The target is a thioesterase domain-containing protein from Parmeliaceae.

Target sequence: MAESKPTALTLAKDFVEALLAGSHDHGFDYELCKAMTVVSASLDPNPRAATRLTVTLAMCNLSGTLHGGAISTLFDVCTTVALATARREGFWEMAGVTRTLSTTCLLPVFPGEEIEIVGEVVQIGKKLAHILAKMTLVRNGKLLATGVHDKANIDPPAAIFGLTSKL

Starting binder sequence: GSEEARRVIHAASVNAYYAGHDPDDFKSAKIRRDGDRYIVEVTTKDGEVQVYEVTEAQVEAVDALLR

Modelled complex:
């Protein structure tokens, strides 16, 4: 088993667990990450992951609908979860940083509704990744929002680790 | 040790990116501790010297992502 490759689903779930561990119960996106479950992930034909969560009132704006900022945060996280399945030594080890995040809110989302967010990496190279997001209502598949996340890889060359004077 | 140094270098790469530098240009580094900070002196492939301050919190965040 130590020699078998982890599944895309395992990689996606492990990444969410790493985000939760790193936030120490106080990160900006902690409660959103805690509420989500990775329900599928695949690498073929391109990295893709689906997460689900039930919207709570705490995630909503004053009108009682899912906050546009929460949608943007969910897209930020869930597209990165998709990218994380393609990570390996020397390739997007930090899952990059955001250059551009665009969110288009199409329909209101109410507390108690279960939503699915799909991130799909449509292009990933050494320096840049282009990732699509969509949010649908689980009950009937209705499209609630779409997004685009462009990320930059900020990894240093691997050779630096052999040329570093340690503390 | 070396795992800590790796985390510190990755954190410095984030700071470099936001300073308008390209971490892909990094060649070597010297790391020292200064109180609650790490001071990272990076020498680039062109011989330029860049200095970054890295916090313990940044190193912890990097550690979580690299597990």
């Amino acid at each position: 088993m130590a020699e078998s490759k982890p599944t895309a689903l395992t990689l996606a779930k492990d990444f969410v667990e790493a985000l939760l561990a790193g936030s120490h119960d106080h990160g900006f996106d902690y409660e959103l990450c805690k509420a989500m479950t990775v329900v599928s992930a695949s690498l073929d034909p391109n990295p893709r992951a689906a997460t689900r969560l039930t919207v709570t009132l705490a995630m909503c704006n004053l009108s009682g609908t899912l906050h546009g900022g929460a949608i943007s945060t969910l897209f930020d996280v869930c597209t990165t979860v998709a990218l994380a399945t393609a990570r390996r030594e020397g390739f997007w080890e930090m899952a990059g940083v955001t250059r551009t995040l665009s969110t288009t809110c199409l329909l209101p989302v109410f507390p108690g509704e279960e939503i699915e967010i799909v991130g799909e990496v449509v292009q990933i190279g050494k320096k840049l990744a282009h990732i699509l997001a969509k949010m649908t209502l689980v009950r009937n598949g209705k499209l609630l929002a779409t997004g685009v996340h462009d990320k930059a890889n900020i990894d240093p060359p691997a050779a630096i680790f052999g040329l570093t004077s340690k503390l | 040790g070396s795992e800590e140094a790796r985390r510190v270098i990755h954190a410095a790469s984030v700071n470099a990116y936001y300073a308008g530098h390209d971490p892909d240009d990094f060649k070597s580094a010297k790391i020292r501790r200064d109180g609650d900070r790490y001071i990272v002196e990076v020498t680039t492939k062109d011989g330029e010297v860049q200095v970054y301050e890295v916090t313990e919190a940044q190193v912890e965040a990097v550690d979580a992502l690299l597990r």

All structures and binding effects here are predicted by computation, not measured.

## A loop proline

The binder's loop residue P23 rests on target I154, and K30, in the first strand, grazes target S165. How is predicted binding affected by P23D and K30R?

Negatively, so the starting design remains the parent, the best design so far. D23 only skims I154, and R30 adds nothing. Losing proline's nonpolar ring probably loosens the loop, whose D22 also loses its salt bridge to target K127.

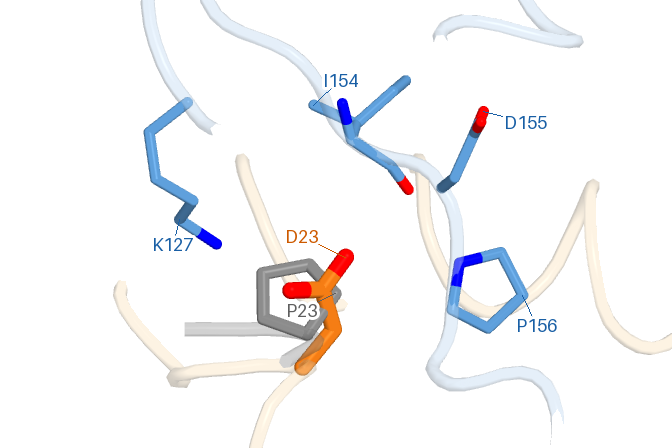
P23D near target K127, I154, D155 and P156, with the old side chain gray, the new one orange and target residues blue. Only one of the repeated predictions is pictured each time, with dashes for its possible hydrogen bonds; a bond that most other predictions lack is treated as absent in the text.

## One residue in each helix

Y17, in the first helix, lies against target V97, A152 and I154, while L65, in the second, meets target F15. How do Y17F and L65M change predicted binding?

They leave it about as is, and the parent stays. Both keep their partners, with F17 also reaching target R99 and M65 target M94. Similar nonpolar shapes seem to serve about equally well.

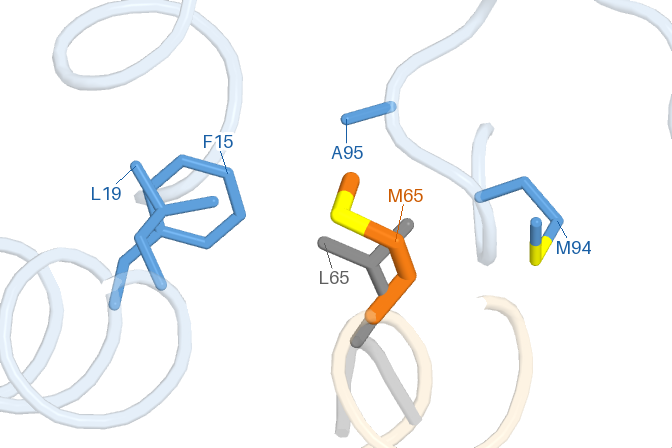
L65M beside target F15, L19, M94 and A95.

## The loop and strands

D24 forms a salt bridge with target K126, A29 pairs its backbone with target L163 and S165, R32 brushes target L167, and Y38 has no steady partner. Do D24P, A29G, R32I and Y38K cost any predicted binding?

Yes, a great deal, and they are dropped. No reliable bound arrangement emerges. Proline cannot form the salt bridge and glycine may loosen the strand, but neither can be singled out.

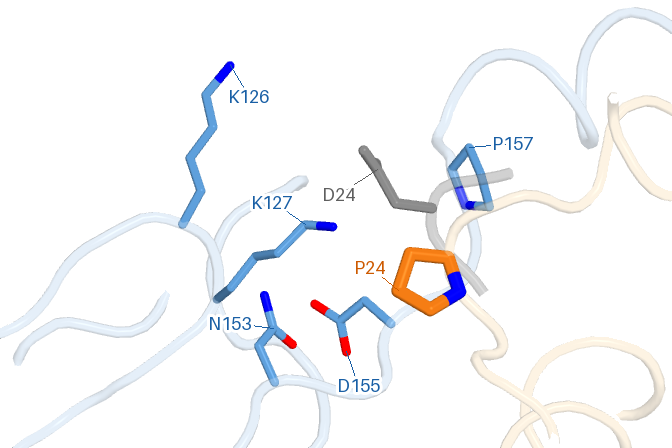
D24P near target K126, K127, D155 and P157.

## Both helices and a strand

Y18 contacts target V97, and L66 target E93 and M94. R32 barely reaches target L167, and A64 target A18 and G22. Are Y18D, R32P, A64V and L66D expected to enhance or reduce affinity?

They are expected to reduce it, so the parent stands. V64 settles against its neighbours and P32 stays peripheral, but both aspartates give up packing. Short, charged side chains probably suit nonpolar V97 and M94 poorly.

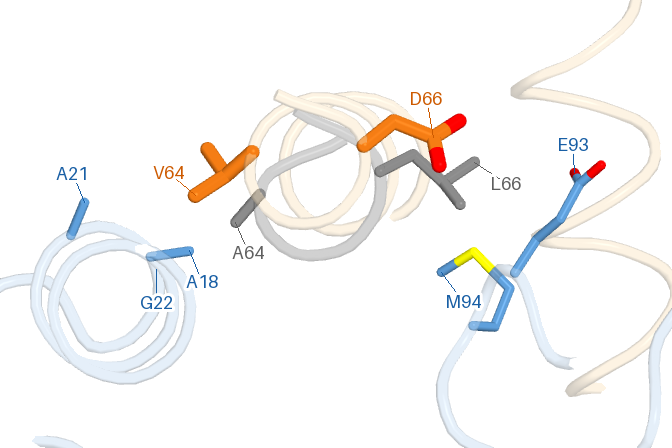
A64V and L66D with target A18, G22, E93 and M94.

## A histidine and an aspartate

H10, in the first helix, hydrogen-bonds to target E93 and touches target M94 and F161. Loop residue D46 has no steady target contact. What is the predicted outcome of H10F with D46S?

Improved binding, and this variant becomes the parent. F10 gives up the hydrogen bond but extends its packing to target D155 and P156. A nonpolar ring plausibly suits this largely hydrophobic site, though S46, still out of contact, could contribute.

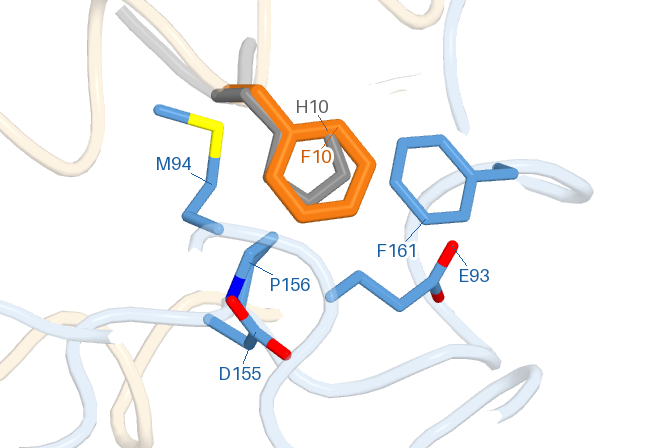
H10F among target E93, M94, D155, P156 and F161.

## From loop into strand

P23, F26 and S28 lie against target I154, I160 and L163, respectively. How is modelled binding affected by P23V, F26K and S28L?

Very negatively, and none is kept. The binder shifts: V23 moves onto target P157, K26 finds no steady partner, and L28 merely grazes I160. Trading an aromatic ring for a charge beside I160 is a likely contributor.

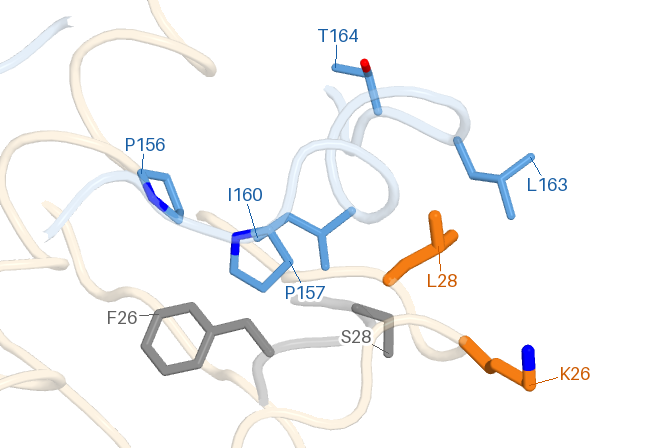
S28L and F26K near target P156, P157, I160 and L163.

## Two charges and a glutamine

R6 forms a salt bridge with target E93, A29 pairs with the target's L163 and S165 backbone, and L65 touches target F15 and M94. What do R6E, A29Q and L65R do to predicted binding?

They erode it severely, leaving the parent in place. E6 loses the bridge, and Q29 the strand pairing. R65 hydrogen-bonds to the backbone of target M94 and G96 but leaves F15, apparently too little compensation.

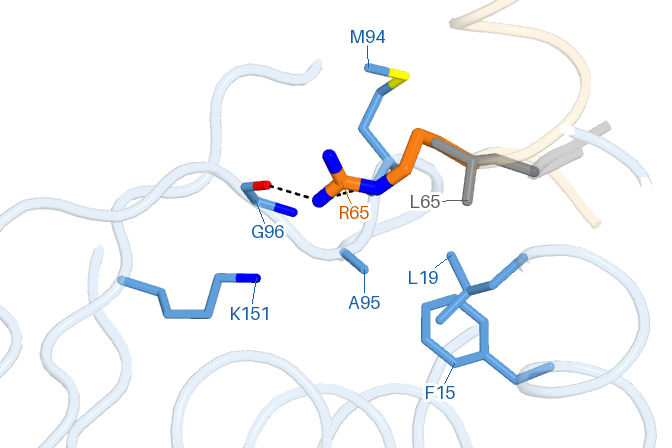
L65R near target F15, M94 and G96.

## The N-terminus, helix and loop

G1 grazes target K166, V14 rests on target I154, and D24 pairs with target K126. Do G1S, V14R and D24E cost any predicted binding?

No, they gain binding and are carried forward. S1 has no steady contact, R14 still meets I154, and E24 keeps the salt bridge. F26 regains contact with target P156, but these small differences do not clearly explain the gain.

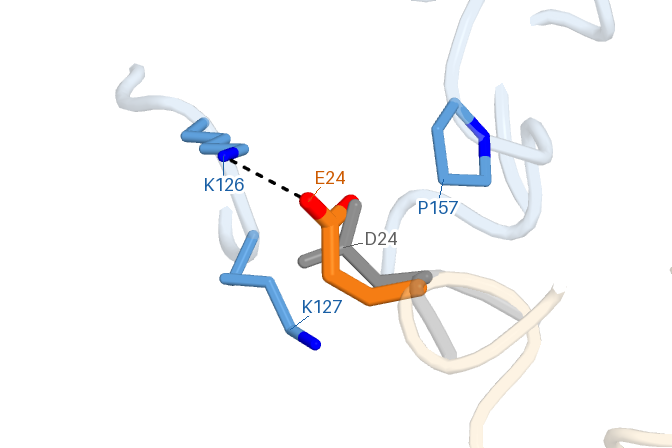
D24E beside target K126, K127 and P157.

## A larger ring

F10 sits among target E93, M94, D155, P156 and F161, while K27 skims target I160 and L163. Should F10W with K27E enhance or reduce predicted affinity?

The pair is expected to reduce it sharply and is discarded. E27 remains marginal. W10 loses D155, R6 loses its salt bridge, and I9 and F26 leave P156, suggesting that tryptophan crowds the site.

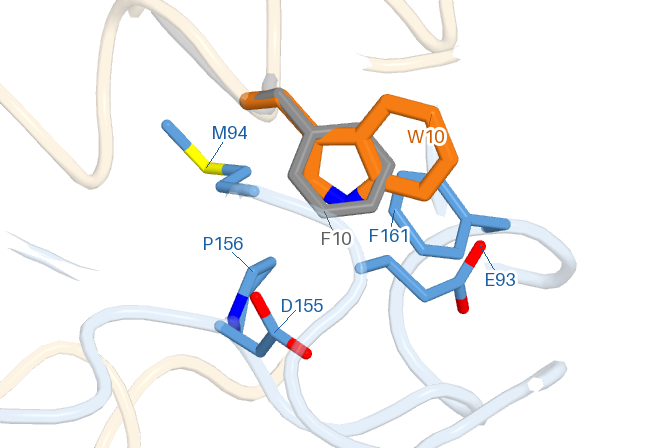
F10W among target E93, M94, D155, P156 and F161.

## Outside the contact surface

A5 in the first helix, R37 and E41 in the second strand, and D63 in the second helix all lack steady target contacts. What is the computed outcome of A5D, R37S, E41V and D63E?

Improved binding, giving a new parent. D5 forms a salt bridge with target K166, and V41 packs against target L167, while S37 and E63 stay clear. Matching charge to lysine and a nonpolar group to leucine probably extends the interface.

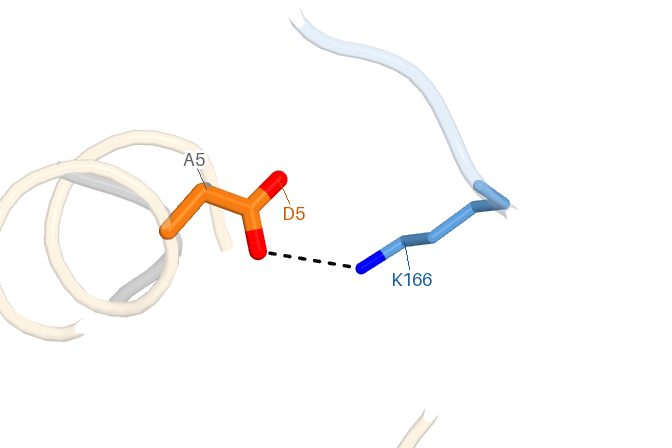
A5D beside target K166.

## Bulkier side chains

E24 pairs with target K126, K27 skims target I160 and L163, K30 touches target L167, and V62 meets target M94. How is predicted binding affected by E24W, K27L, K30Y and V62Y?

Negatively, so the parent is retained. W24 spreads over target K126, K127, P156 and P157, Y30 hydrogen-bonds to the L167 backbone, and L27 and Y62 keep the old partners. The additions may not repay the lost salt bridge and V41's lost contact with L167.

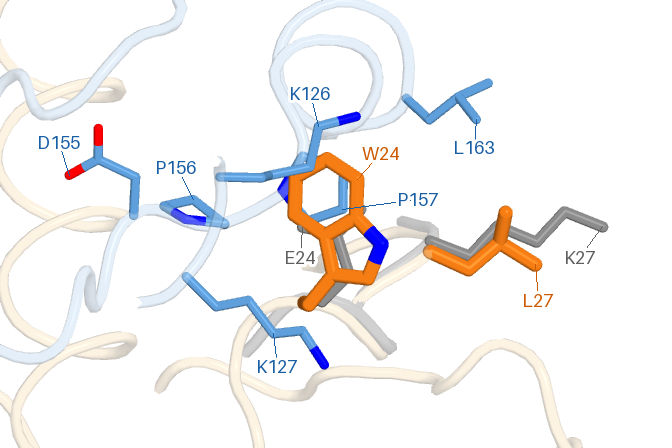
E24W and K27L near target K126, K127, P156, P157 and L163.

## The first strand and second helix

A29 and I31 pair their backbones with target L163, S165 and L167. L65 meets target F15, and L66 target E93 and M94. How do A29Q, I31L, L65I and L66Y change modelled binding?

They erode it greatly and are set aside. The strand pairing disappears, I65 leaves F15, and Y66 leaves M94. Both variants containing A29Q lose pairing there, hinting that this position needs a small residue.

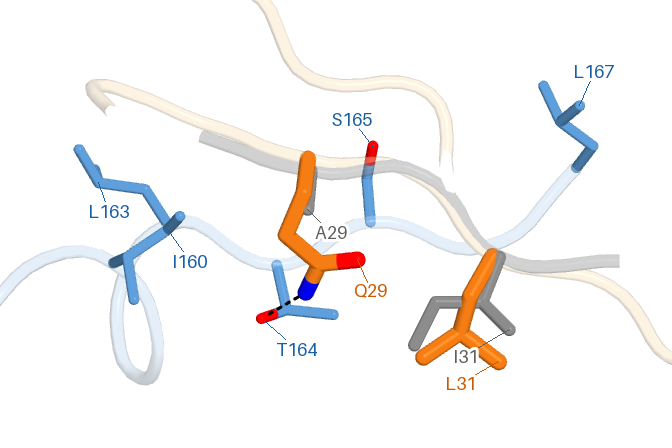
A29Q and I31L along target I160, L163, T164, S165 and L167.

## Polar replacements

R14 rests on target I154, F26 on target P156 and I160, and I31 on target T164. Do R14Q, F26D and I31K cost any predicted binding?

Yes, heavily, and the parent is unchanged. The complex can no longer be modelled with confidence. Putting charges where nonpolar side chains packed is a plausible cause.

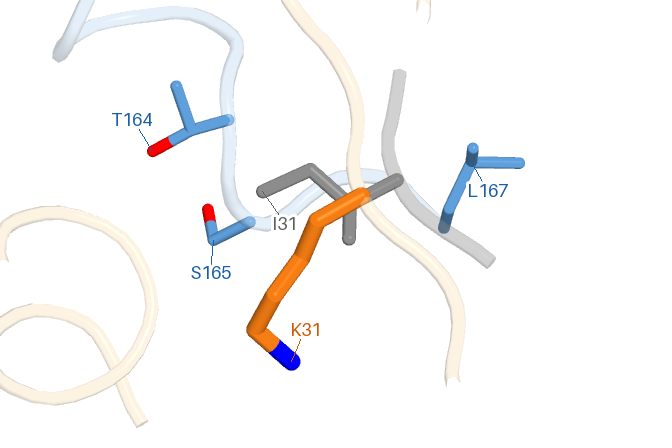
I31K near target T164, S165 and L167.

## Smaller side chains

I9 packs against target P156, I160, F161 and T164, beside F10's site around target M94 and F161. R32 touches target L167, and R67 lies near the like-charged target R87. Are I9V, F10A, R32I and R67A expected to enhance or reduce affinity?

They are expected to reduce it greatly and are not adopted. I32 keeps L167 and A67 removes the charge conflict, but V9 loses P156 and T164, and A10 retains only M94. The hydrophobic site is probably underfilled.

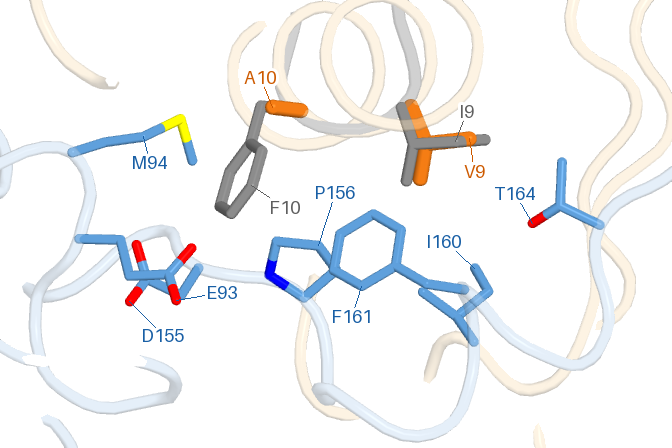
I9V and F10A near target M94, P156, I160, F161 and T164.

## Basic residues

R6 pairs with target E93 and touches target F161, K27 grazes target L163, and R32 meets target L167. What is the predicted outcome of R6I, K27F and R32D?

Impaired binding, so the parent stays. F27 packs against L163 and D32 keeps L167, while I6 holds F161 without the salt bridge. As with R6E, losing the positive charge beside E93 likely hurts.

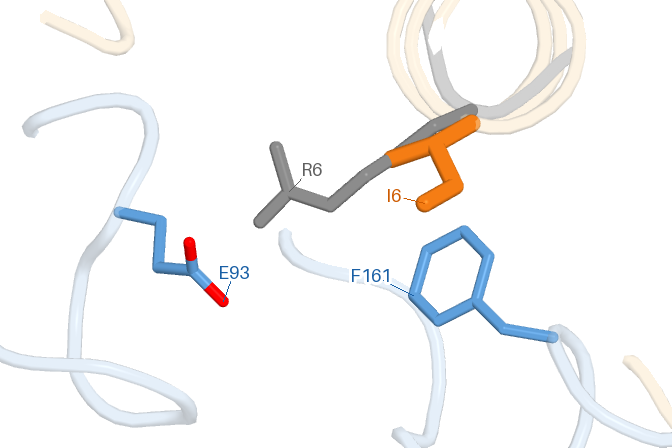
R6I beside target E93 and F161.

## Methionines and added bulk

F10 occupies the site around target F161, and S13 hydrogen-bonds to target I154's backbone. R32 touches target L167, and L65 target F15. How is predicted binding affected by F10M, S13I, R32Y and L65M?

Very negatively, with no dependable complex, and none is retained. L65M was tolerated earlier, so suspicion falls more on losing F10's ring or S13's hydroxyl.

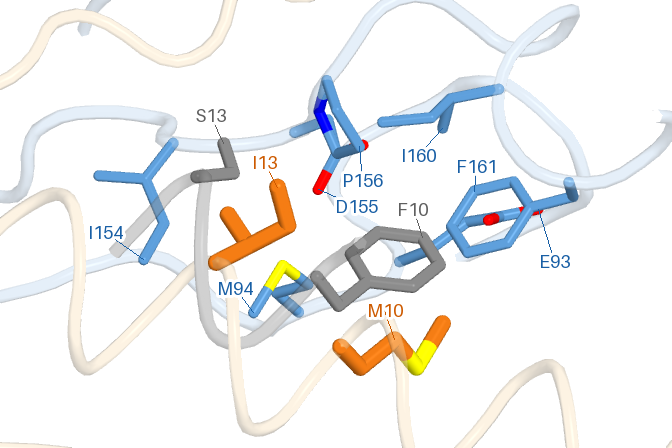
F10M and S13I near target M94, I154, P156 and F161.

## The first helix and first strand

F10 spans target E93, M94, D155, P156 and F161. K30 touches target L167, and I31 packs on target T164 while pairing with the target's backbone. What do F10I, K30T and I31S do to predicted binding?

They erode it severely and are dropped. I10 loses E93 and D155, T30 and S31 lose steady contact, and I9 slips off target P156, I160 and T164. Strand and helix appear to support each other.

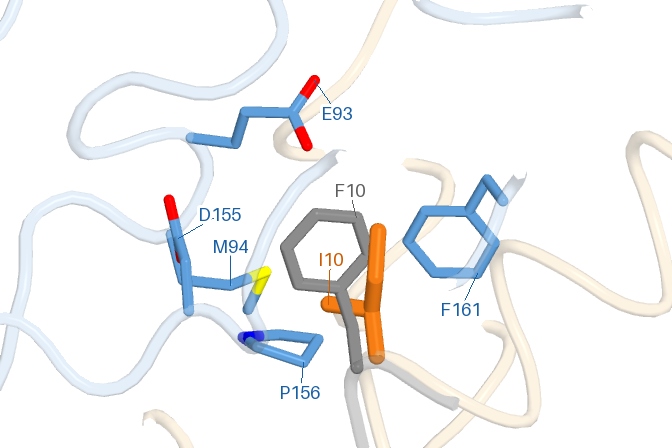
F10I among target E93, M94, D155, P156 and F161.

## What does this target want from a binder?

The best design carries G1S, A5D, H10F, V14R, D24E, R37S, E41V, D46S and D63E, and is predicted to bind far better than the start.

Final binder sequence: SSEEDRRVIFAASRNAYYAGHDPEDFKSAKIRRDGDSYIVVVTTKSGEVQVYEVTEAQVEAVEALLR

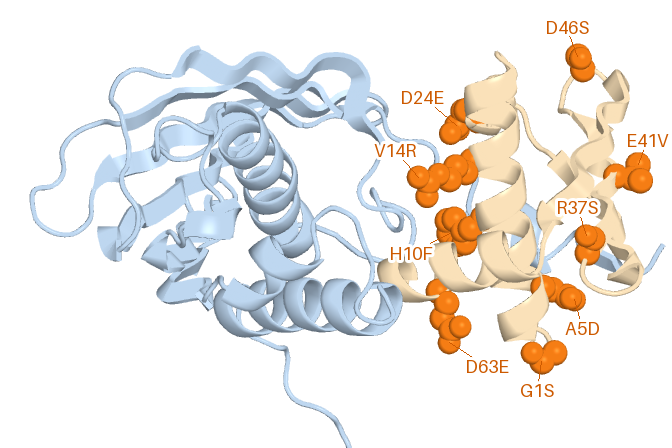
The final complex, with the target pale blue, the binder pale orange, and side chains that differ from the start as orange spheres.

Because replacements came in groups, individual preferences are inferences. The predictions favor a hydrophobic centre, with binder I9, F10 and F26 covering target P156, I160 and F161. They also favor a strand paired with the target's L163 to L167 stretch, with small A29 and branched I31.

Around this centre, the favored binder has aromatic residues at 17 and 18 against target V97, S13 bonded to target I154's backbone, and nonpolar residues at 41, 62, 65 and 66 facing target L167, M94 and F15. Complementary charges complete it: R6 for target E93, and acids at 5, 22 and 24 for target K166, K127 and K126.

The predictions argue against shrinking or enlarging F10, disturbing the paired strand, removing those salt bridges, and placing charges at binder positions 18, 26, 31 or 66.